Mutating a minibinder against ribosome-binding factor A

The surface that the binder covers on ribosome-binding factor A, from Candidatus Moranbacteria, spans several β-strands and the C-terminal helix. The strands display charged side chains around a phenylalanine, while the helix begins with polar and acidic residues and grows more hydrophobic toward its end. All complexes described here are models, and every binding outcome is predicted from them rather than measured.

Target sequence, possibly one domain of the protein: MRITKVNELLRKLLGEIMEREMSLKPGVFITIAKVDTSRDLRYTRMFISVFPEQEAHYVSETLKKELAKIQKHLYSKLHMKPMPKISFEIDKTAEEADKVEKILKELF

Starting binder: NNPHEEPFTYTEDELDAIRENAAAAAREAYETGRRVPVPVSERVGLYLQYDPATGKIIWELEHRYGEDGKDKSSVTREVPYKPKPNQ

Predicted structure:
């Protein structure tokens, strides 16, 4: 199976699983912007966008707590070998911008 | 465990690069009116532009991700800027 097709399948399955498994507070939404799977198929990283951006930390902490359950759910739906281990990166640009803002305020 | 373990969190080296380079970039932005990059890293872009109408620097922070760095996330904010007097 080509890596592009693996990524498309995983993005769809992970999106469905996260929608079912994660109970986010009202007004908070996530999407999987990209999925990147290693060529040996052992690892997959999700790149997640959060709306509103201010909720990125909340989503990150929630997803850390739920990742094992998401991984197990993926196992039940996925029939490929090897089966990838899932990690994620949340767009924390707004939170990291807070650090940069502090530095710039001190310099200027 | 994942070989893509690098978090979406800036390293201390990246923050230090901002501390070391941002003041000069801000001065250049003020003097030229151009959008000035701050040297940070391959994955982090920081750009400054002075707005004379407000007396602020408008700064854009980019995080580049994915293969070849084609995917980006960014925010734009402002900070007051008082240029140093000519010494």

The 87-residue binder lays a helix and a three-stranded sheet against the target's helix, and its loops reach the target's strands. All mutations are in the binder. Each mutant is built on and compared with the current lead, initially the starting design.

For p.Arg19Glu + p.Arg77Ala, the predicted verdict is impaired binding. In the lead, Arg19 rests on the target's Ile103, while Arg77 hydrogen-bonds to the backbone of target Ala94 and forms salt bridges with target Asp98 and Glu101. The mutant has no reliable modelled placement. Removing positive charge opposite an acidic helix is a plausible cause, though either mutation could be responsible.

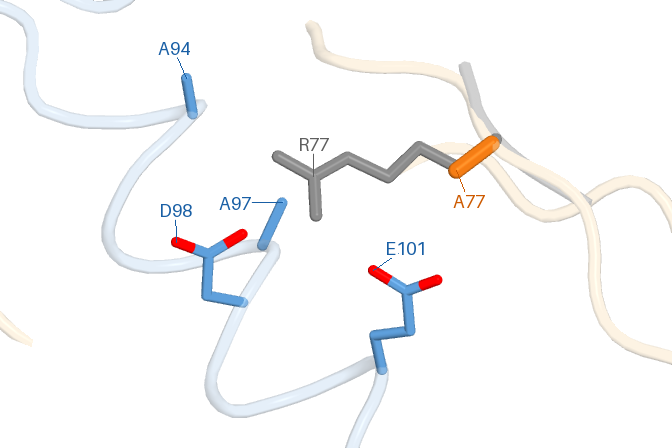
p.Arg77Ala, overlaid on the lead's pose, near target Ala94, Ala97, Asp98 and Glu101, with the old side chain gray, the new one orange and target residues blue. Here and below, any dashes link polar atoms that lie close in one sampled model; a bond that most other predictions lack is treated as absent in the text.

With p.Phe8Tyr + p.Leu61Val in place, the binder is predicted to bind about the same. Phe8 lies along target residues Glu89 to Lys92, whereas Tyr8, in a shifted pose, makes a backbone hydrogen bond to target Lys99. Val61 keeps leucine's contacts with target Ala97 and Val100 and adds Glu96. Gains and losses appear to balance, and the lead stays.

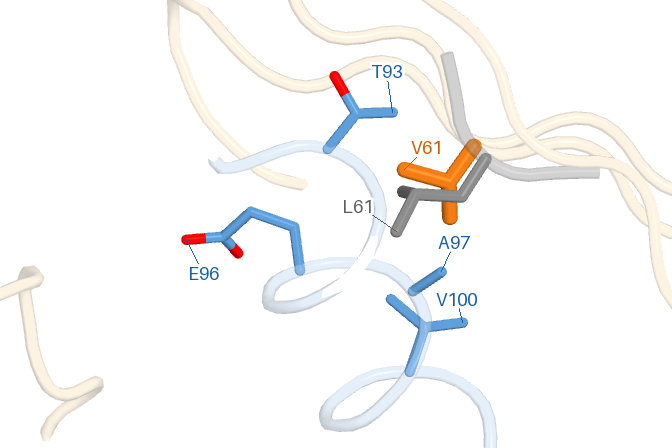
p.Leu61Val beside target Thr93, Glu96, Ala97 and Val100.

Relative to the current lead, p.Pro7Tyr + p.Trp59Phe strengthens the predicted association. Pro7 only grazes the target's Glu89. Tyr7 lies against both Glu89 and Phe47 and forms a backbone hydrogen bond with Glu89, plausibly helped by the amide hydrogen that proline lacks. Phe59 gives up tryptophan's contact with target Ala97 but retains Val100, Glu101 and Leu104. Both mutations are carried forward.

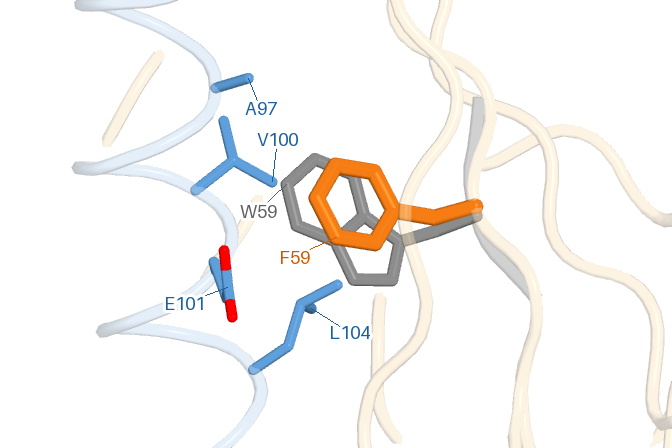
p.Trp59Phe among target Ala97, Val100, Glu101 and Leu104.

Predicted engagement of the target wanes with p.Asn2Leu + p.Ala22Val. Leu2 loses asparagine's marginal contact with target Arg45. Val22, in the binder's helix, reaches target Ile103 and Leu104 more fully than alanine does, but the pose shifts and Tyr7 leaves target Phe47 and Glu89. The gain at the helix seems not to repay the loss at the strands.

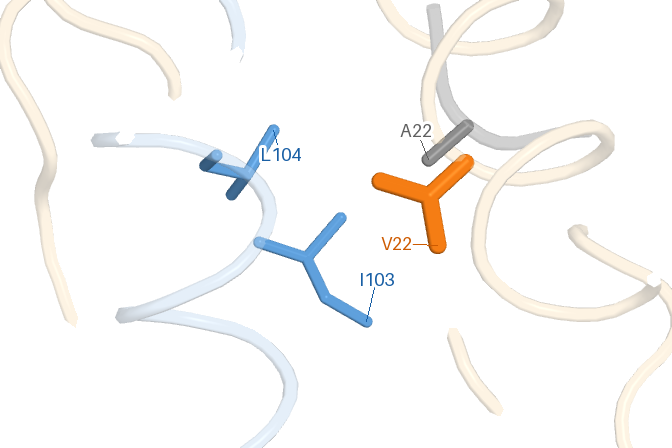
p.Ala22Val near target Ile103 and Leu104, with the old binder overlaid on the new pose.

Engineered into the current lead, p.Tyr7Phe + p.Glu67Tyr loosens predicted binding. Phe7 abandons target Phe47 and Glu89 for His57, Ser60, Ile90 and Lys92, and the binder's Phe8 loses its hold on target Ile90 to Lys92. Tyr67 keeps the backbone hydrogen bond to target Asp36 and also touches Thr37 and Ser38. The displaced N-terminal loop is the likelier liability, although the mutations are not tested separately.

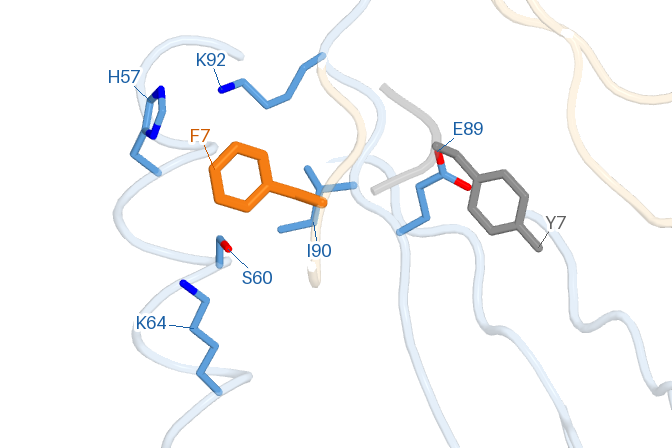
p.Tyr7Phe with target His57, Ser60, Lys64, Glu89, Ile90 and Lys92, the old binder overlaid on the new pose.

The p.Glu6Arg + p.Phe59Tyr mutant is expected to bind far less avidly than the current lead. Glu6 only skims target Arg45 and Glu89, while Phe59 sits against target Val100, Glu101 and Leu104. No dependable pose emerges for the mutant. Arg6 might repel target Arg45, or the hydroxyl of Tyr59 might be buried without a partner, but both explanations are conjecture.

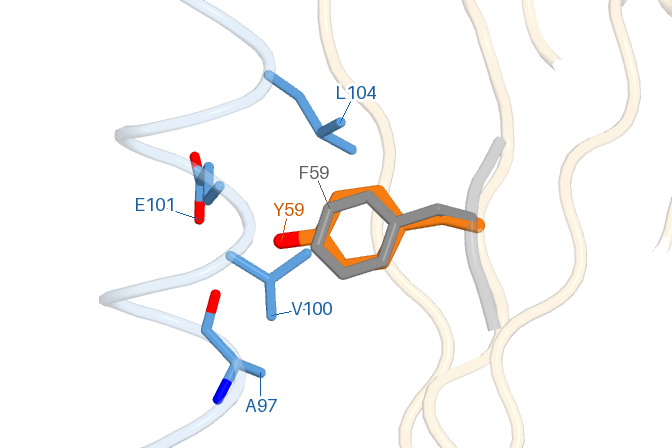
p.Phe59Tyr, overlaid on the lead's pose, near target Ala97, Val100, Glu101 and Leu104.

For p.Asn2Pro + p.Tyr10Pro, the computed verdict is a poorer binder. Pro2 makes no lasting target contact. Pro10 still touches target Glu96 but loses tyrosine's backbone hydrogen bond to it and the contact with Val100. Binder Tyr7 and Phe8 also lose their backbone bonds to target Glu89, suggesting that a proline distorts this loop.

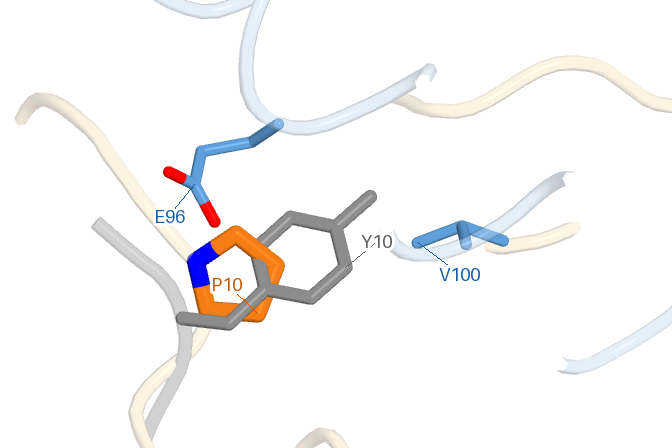
p.Tyr10Pro beside target Glu96 and Val100.

With p.Leu48Met + p.Val75Pro in place, the binder is predicted to bind worse. Met48 gains a fuller contact with target Leu104 and Phe108, but Pro75 surrenders valine's contacts with target Thr93, Ala94 and Ala97. The pose shifts, and backbone bonds from binder Phe8 to target Glu89 and from binder Glu67 to target Asp36 disappear. Proline fits poorly within β-strands and probably disturbs the binder's third strand.

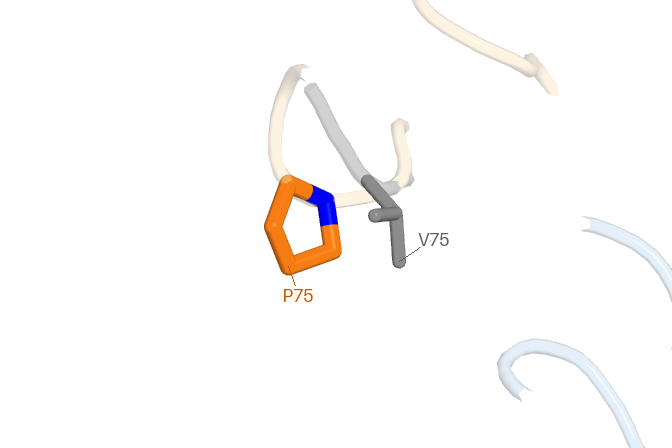
p.Val75Pro, with the old binder overlaid on the new pose and no target residue close enough to draw.

Relative to the current lead, p.Tyr10Leu + p.Glu67Gln greatly strengthens the predicted association. Leu10 preserves the backbone hydrogen bond and contact with target Glu96, though not the contact with Val100. Gln67 keeps its hold on target Asp36 and adds a hydrogen bond to the backbone of Thr37. Replacing a carboxylate with an amide plausibly relieves repulsion from Asp36. Elsewhere, binder Phe8 gains target Phe47, and binder Leu61 and His63 gain target Thr93. The credit cannot be divided, and both mutations are carried forward.

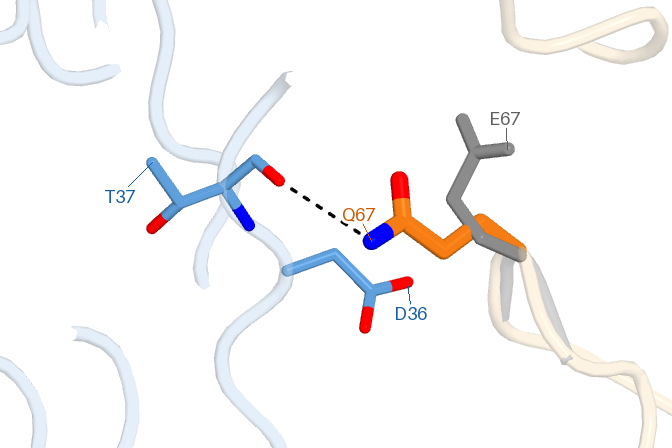
p.Glu67Gln beside target Asp36 and Thr37.

Predicted engagement persists essentially unchanged with p.Leu15Ile + p.Arg19Lys. Ile15 largely withdraws from target Ile103, while Lys19 rests on it as arginine does. This part of the binder's helix appears to tolerate conservative exchanges, and the lead stays.

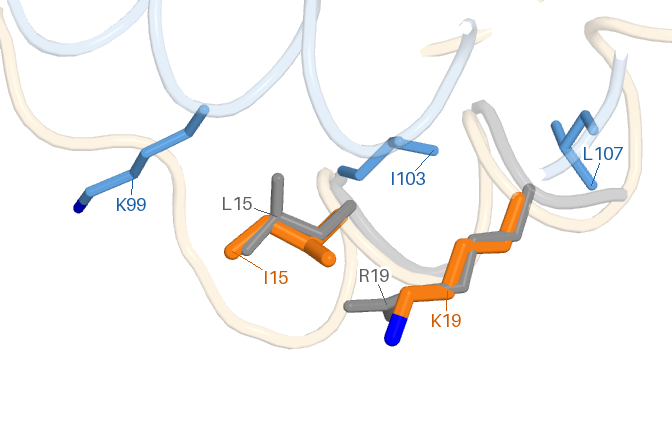
p.Leu15Ile and p.Arg19Lys near target Lys99, Ile103 and Leu107.

Engineered into the current lead, p.Leu10Arg + p.Ser74Leu is computed to loosen binding. Arg10 forms a salt bridge with target Glu96 and bonds to its backbone, but leucine's own backbone hydrogen bond is gone. Leu74 loses serine's faint contact with target Thr93, and binder Gln67 releases target Thr37. A new salt bridge evidently need not compensate for losses elsewhere.

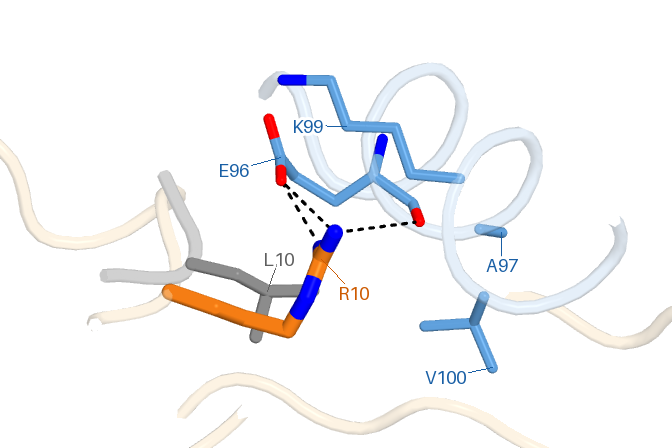
p.Leu10Arg near target Glu96, Ala97, Lys99 and Val100.

The p.Tyr7Glu + p.Gly66Asp mutant is predicted to bind far less avidly than the current lead. Glu7 leaves target Phe47 and Glu89 for a salt bridge with Lys92, and binder Phe8 loses target Phe47, Ile90 and its backbone bond to Glu89. Asp66 lacks even glycine's light contacts with target Lys34, Asp36 and Phe47. Both mutations introduce acids where the lead approaches target carboxylates, so repulsion may contribute alongside the loss of the ring.

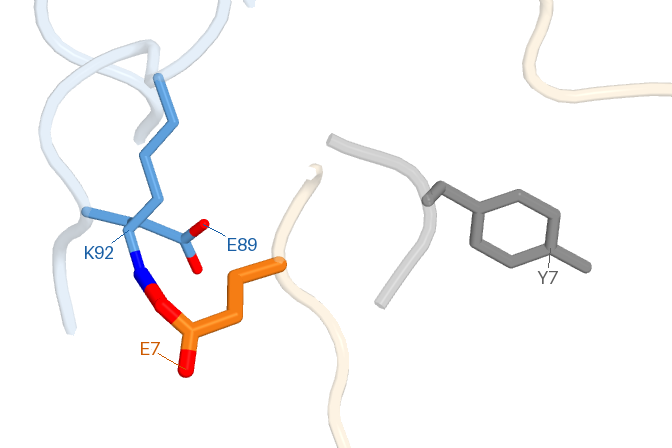
p.Tyr7Glu near target Glu89 and Lys92, with the old binder overlaid on the new pose.

For p.His4Trp + p.Tyr65Val, the predicted verdict is severely impaired binding. Trp4 trades histidine's backbone hydrogen bond to target Arg45 for contacts with Ser87 and Phe88. Val65 still touches target Phe47 but, unlike tyrosine, misses Lys34, and binder Gln67 detaches from target Asp36 and Thr37. The larger ring at 65 may help seat the adjoining loop, though Trp4 could share the blame.

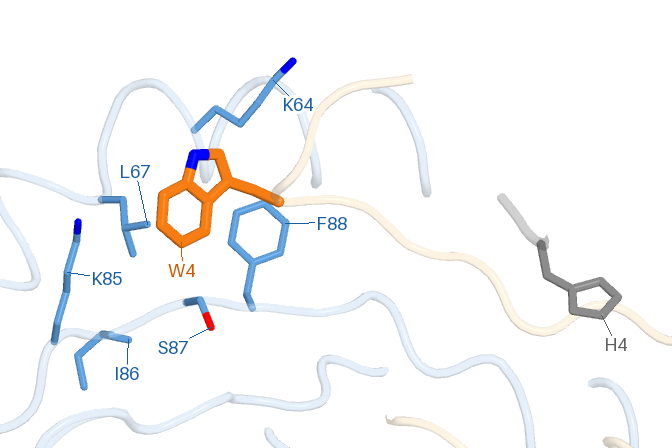
p.His4Trp with target Lys64, Leu67 and Lys85 to Phe88, the old binder overlaid on the new pose.

With p.Gln67Ala + p.Pro80Glu in place, the binder is expected to bind about equally well. Ala67 retains only the backbone hydrogen bond to target Asp36, and Glu80, like proline, merely brushes target Phe108. Glutamine's side-chain contacts thus seem dispensable, suggesting that any benefit at position 67 comes mainly from removing the negative charge. The lead stays.

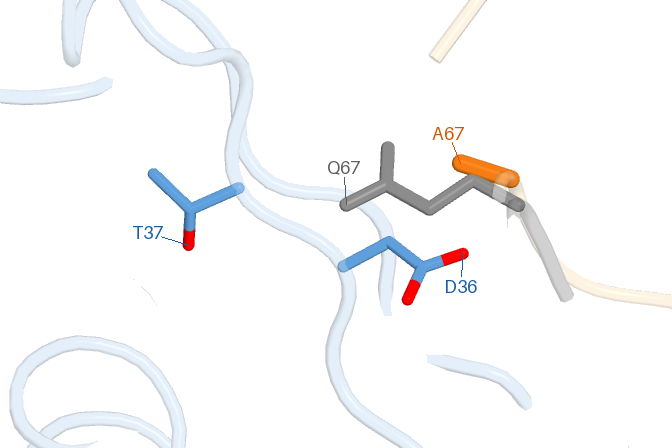
p.Gln67Ala beside target Asp36 and Thr37.

Relative to the current lead, p.His63Phe + p.Lys72Ile strengthens the modelled association. Phe63 gives up histidine's hydrogen bond to target Thr93 but still lies against Thr93 and Glu96, while binder Leu61 loses Thr93. Neither lysine nor isoleucine at 72 makes a persistent target contact. The contacts do not explain the gain, although a less polar ring may be easier to bury and isoleucine favors strands. Both mutations are carried forward.

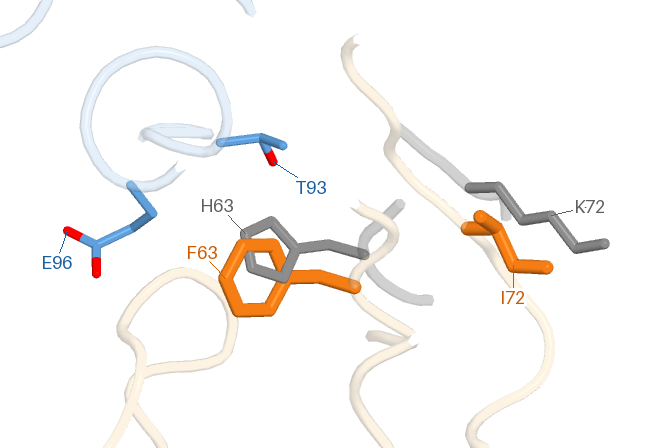
p.His63Phe and p.Lys72Ile, shown with target Thr93 and Glu96.

Engagement by p.Asn1Ile + p.Ala22Met is predicted to remain about the same. Residue 1 stays free of the target. Met22 extends to target Ile103, Leu104 and Leu107, and binder Ile18 and Ala23 also gain contacts with that helix. As with Val22, extra hydrophobic contact here comes with no overall advantage, and the lead stays.

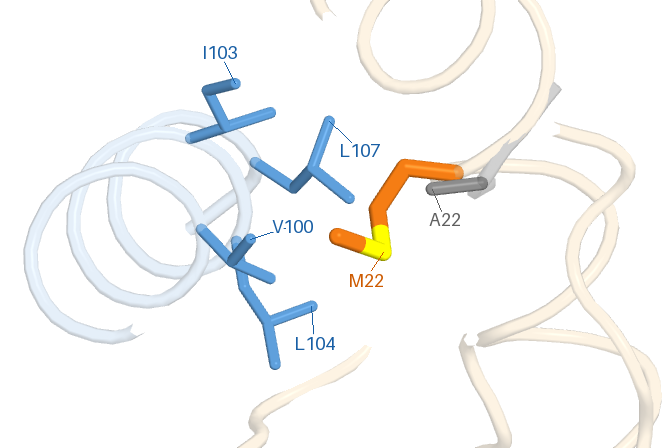
p.Ala22Met among target Val100, Ile103, Leu104 and Leu107.

Engineered into the current lead, p.Thr32Ser + p.Asp71Asn preserves predicted binding. Position 32 remains away from the target. Asn71 replaces aspartate's salt bridge to target Lys34 with a hydrogen bond, and binder Gln67 loses its bond to target Thr37. A neutral polar partner appears sufficient for this lysine, and the lead stays.

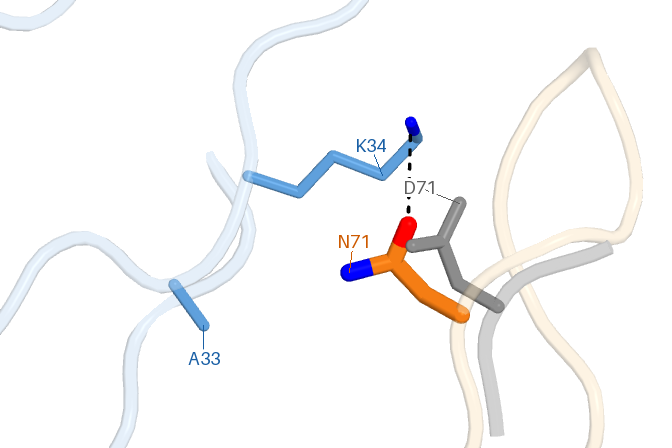
p.Asp71Asn near target Ala33 and Lys34.

The best design overall is p.Pro7Tyr + p.Tyr10Leu + p.Trp59Phe + p.His63Phe + p.Glu67Gln + p.Lys72Ile. It is predicted to bind far better than the starting design, and its interface is modelled with confidence.

Final binder: NNPHEEYFTLTEDELDAIRENAAAAAREAYETGRRVPVPVSERVGLYLQYDPATGKIIFELEFRYGQDGKDISSVTREVPYKPKPNQ

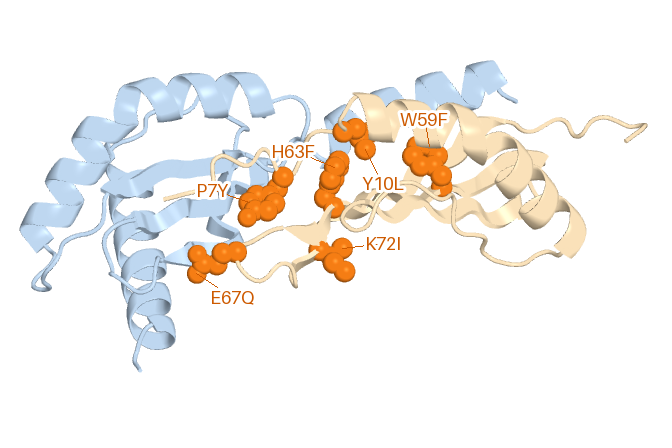
The final complex, with the target pale blue, the binder pale orange and side chains that differ from the start as orange spheres.

On the target's strands, the predictions favor aromatic binder residues around Phe47, namely Tyr7, Phe8 and Tyr65. They also favor backbone hydrogen bonds from binder positions 7 and 8 to target Glu89, from 10 to Glu96 and from 67 to Asp36. Position 67 appears best uncharged, and aspartate or asparagine at 71 suits target Lys34.

Along the target's helix, the predictions favor nonpolar binder side chains at Leu10, Phe59, Leu61, Phe63, Val75 and Val79, covering the face from target Thr93 to Phe108, with binder Arg77 opposite target Asp98 and Glu101. Because the mutations come in pairs, the cautions are inferences. The models argue against proline at 10 or 75, acids at 7 or 66, a hydroxyl at 59, a small residue at 65 and removing the positive charges at 19 and 77 together. Above all, they disfavor gaining a local contact at the cost of pulling the binder's loops off the target's strands.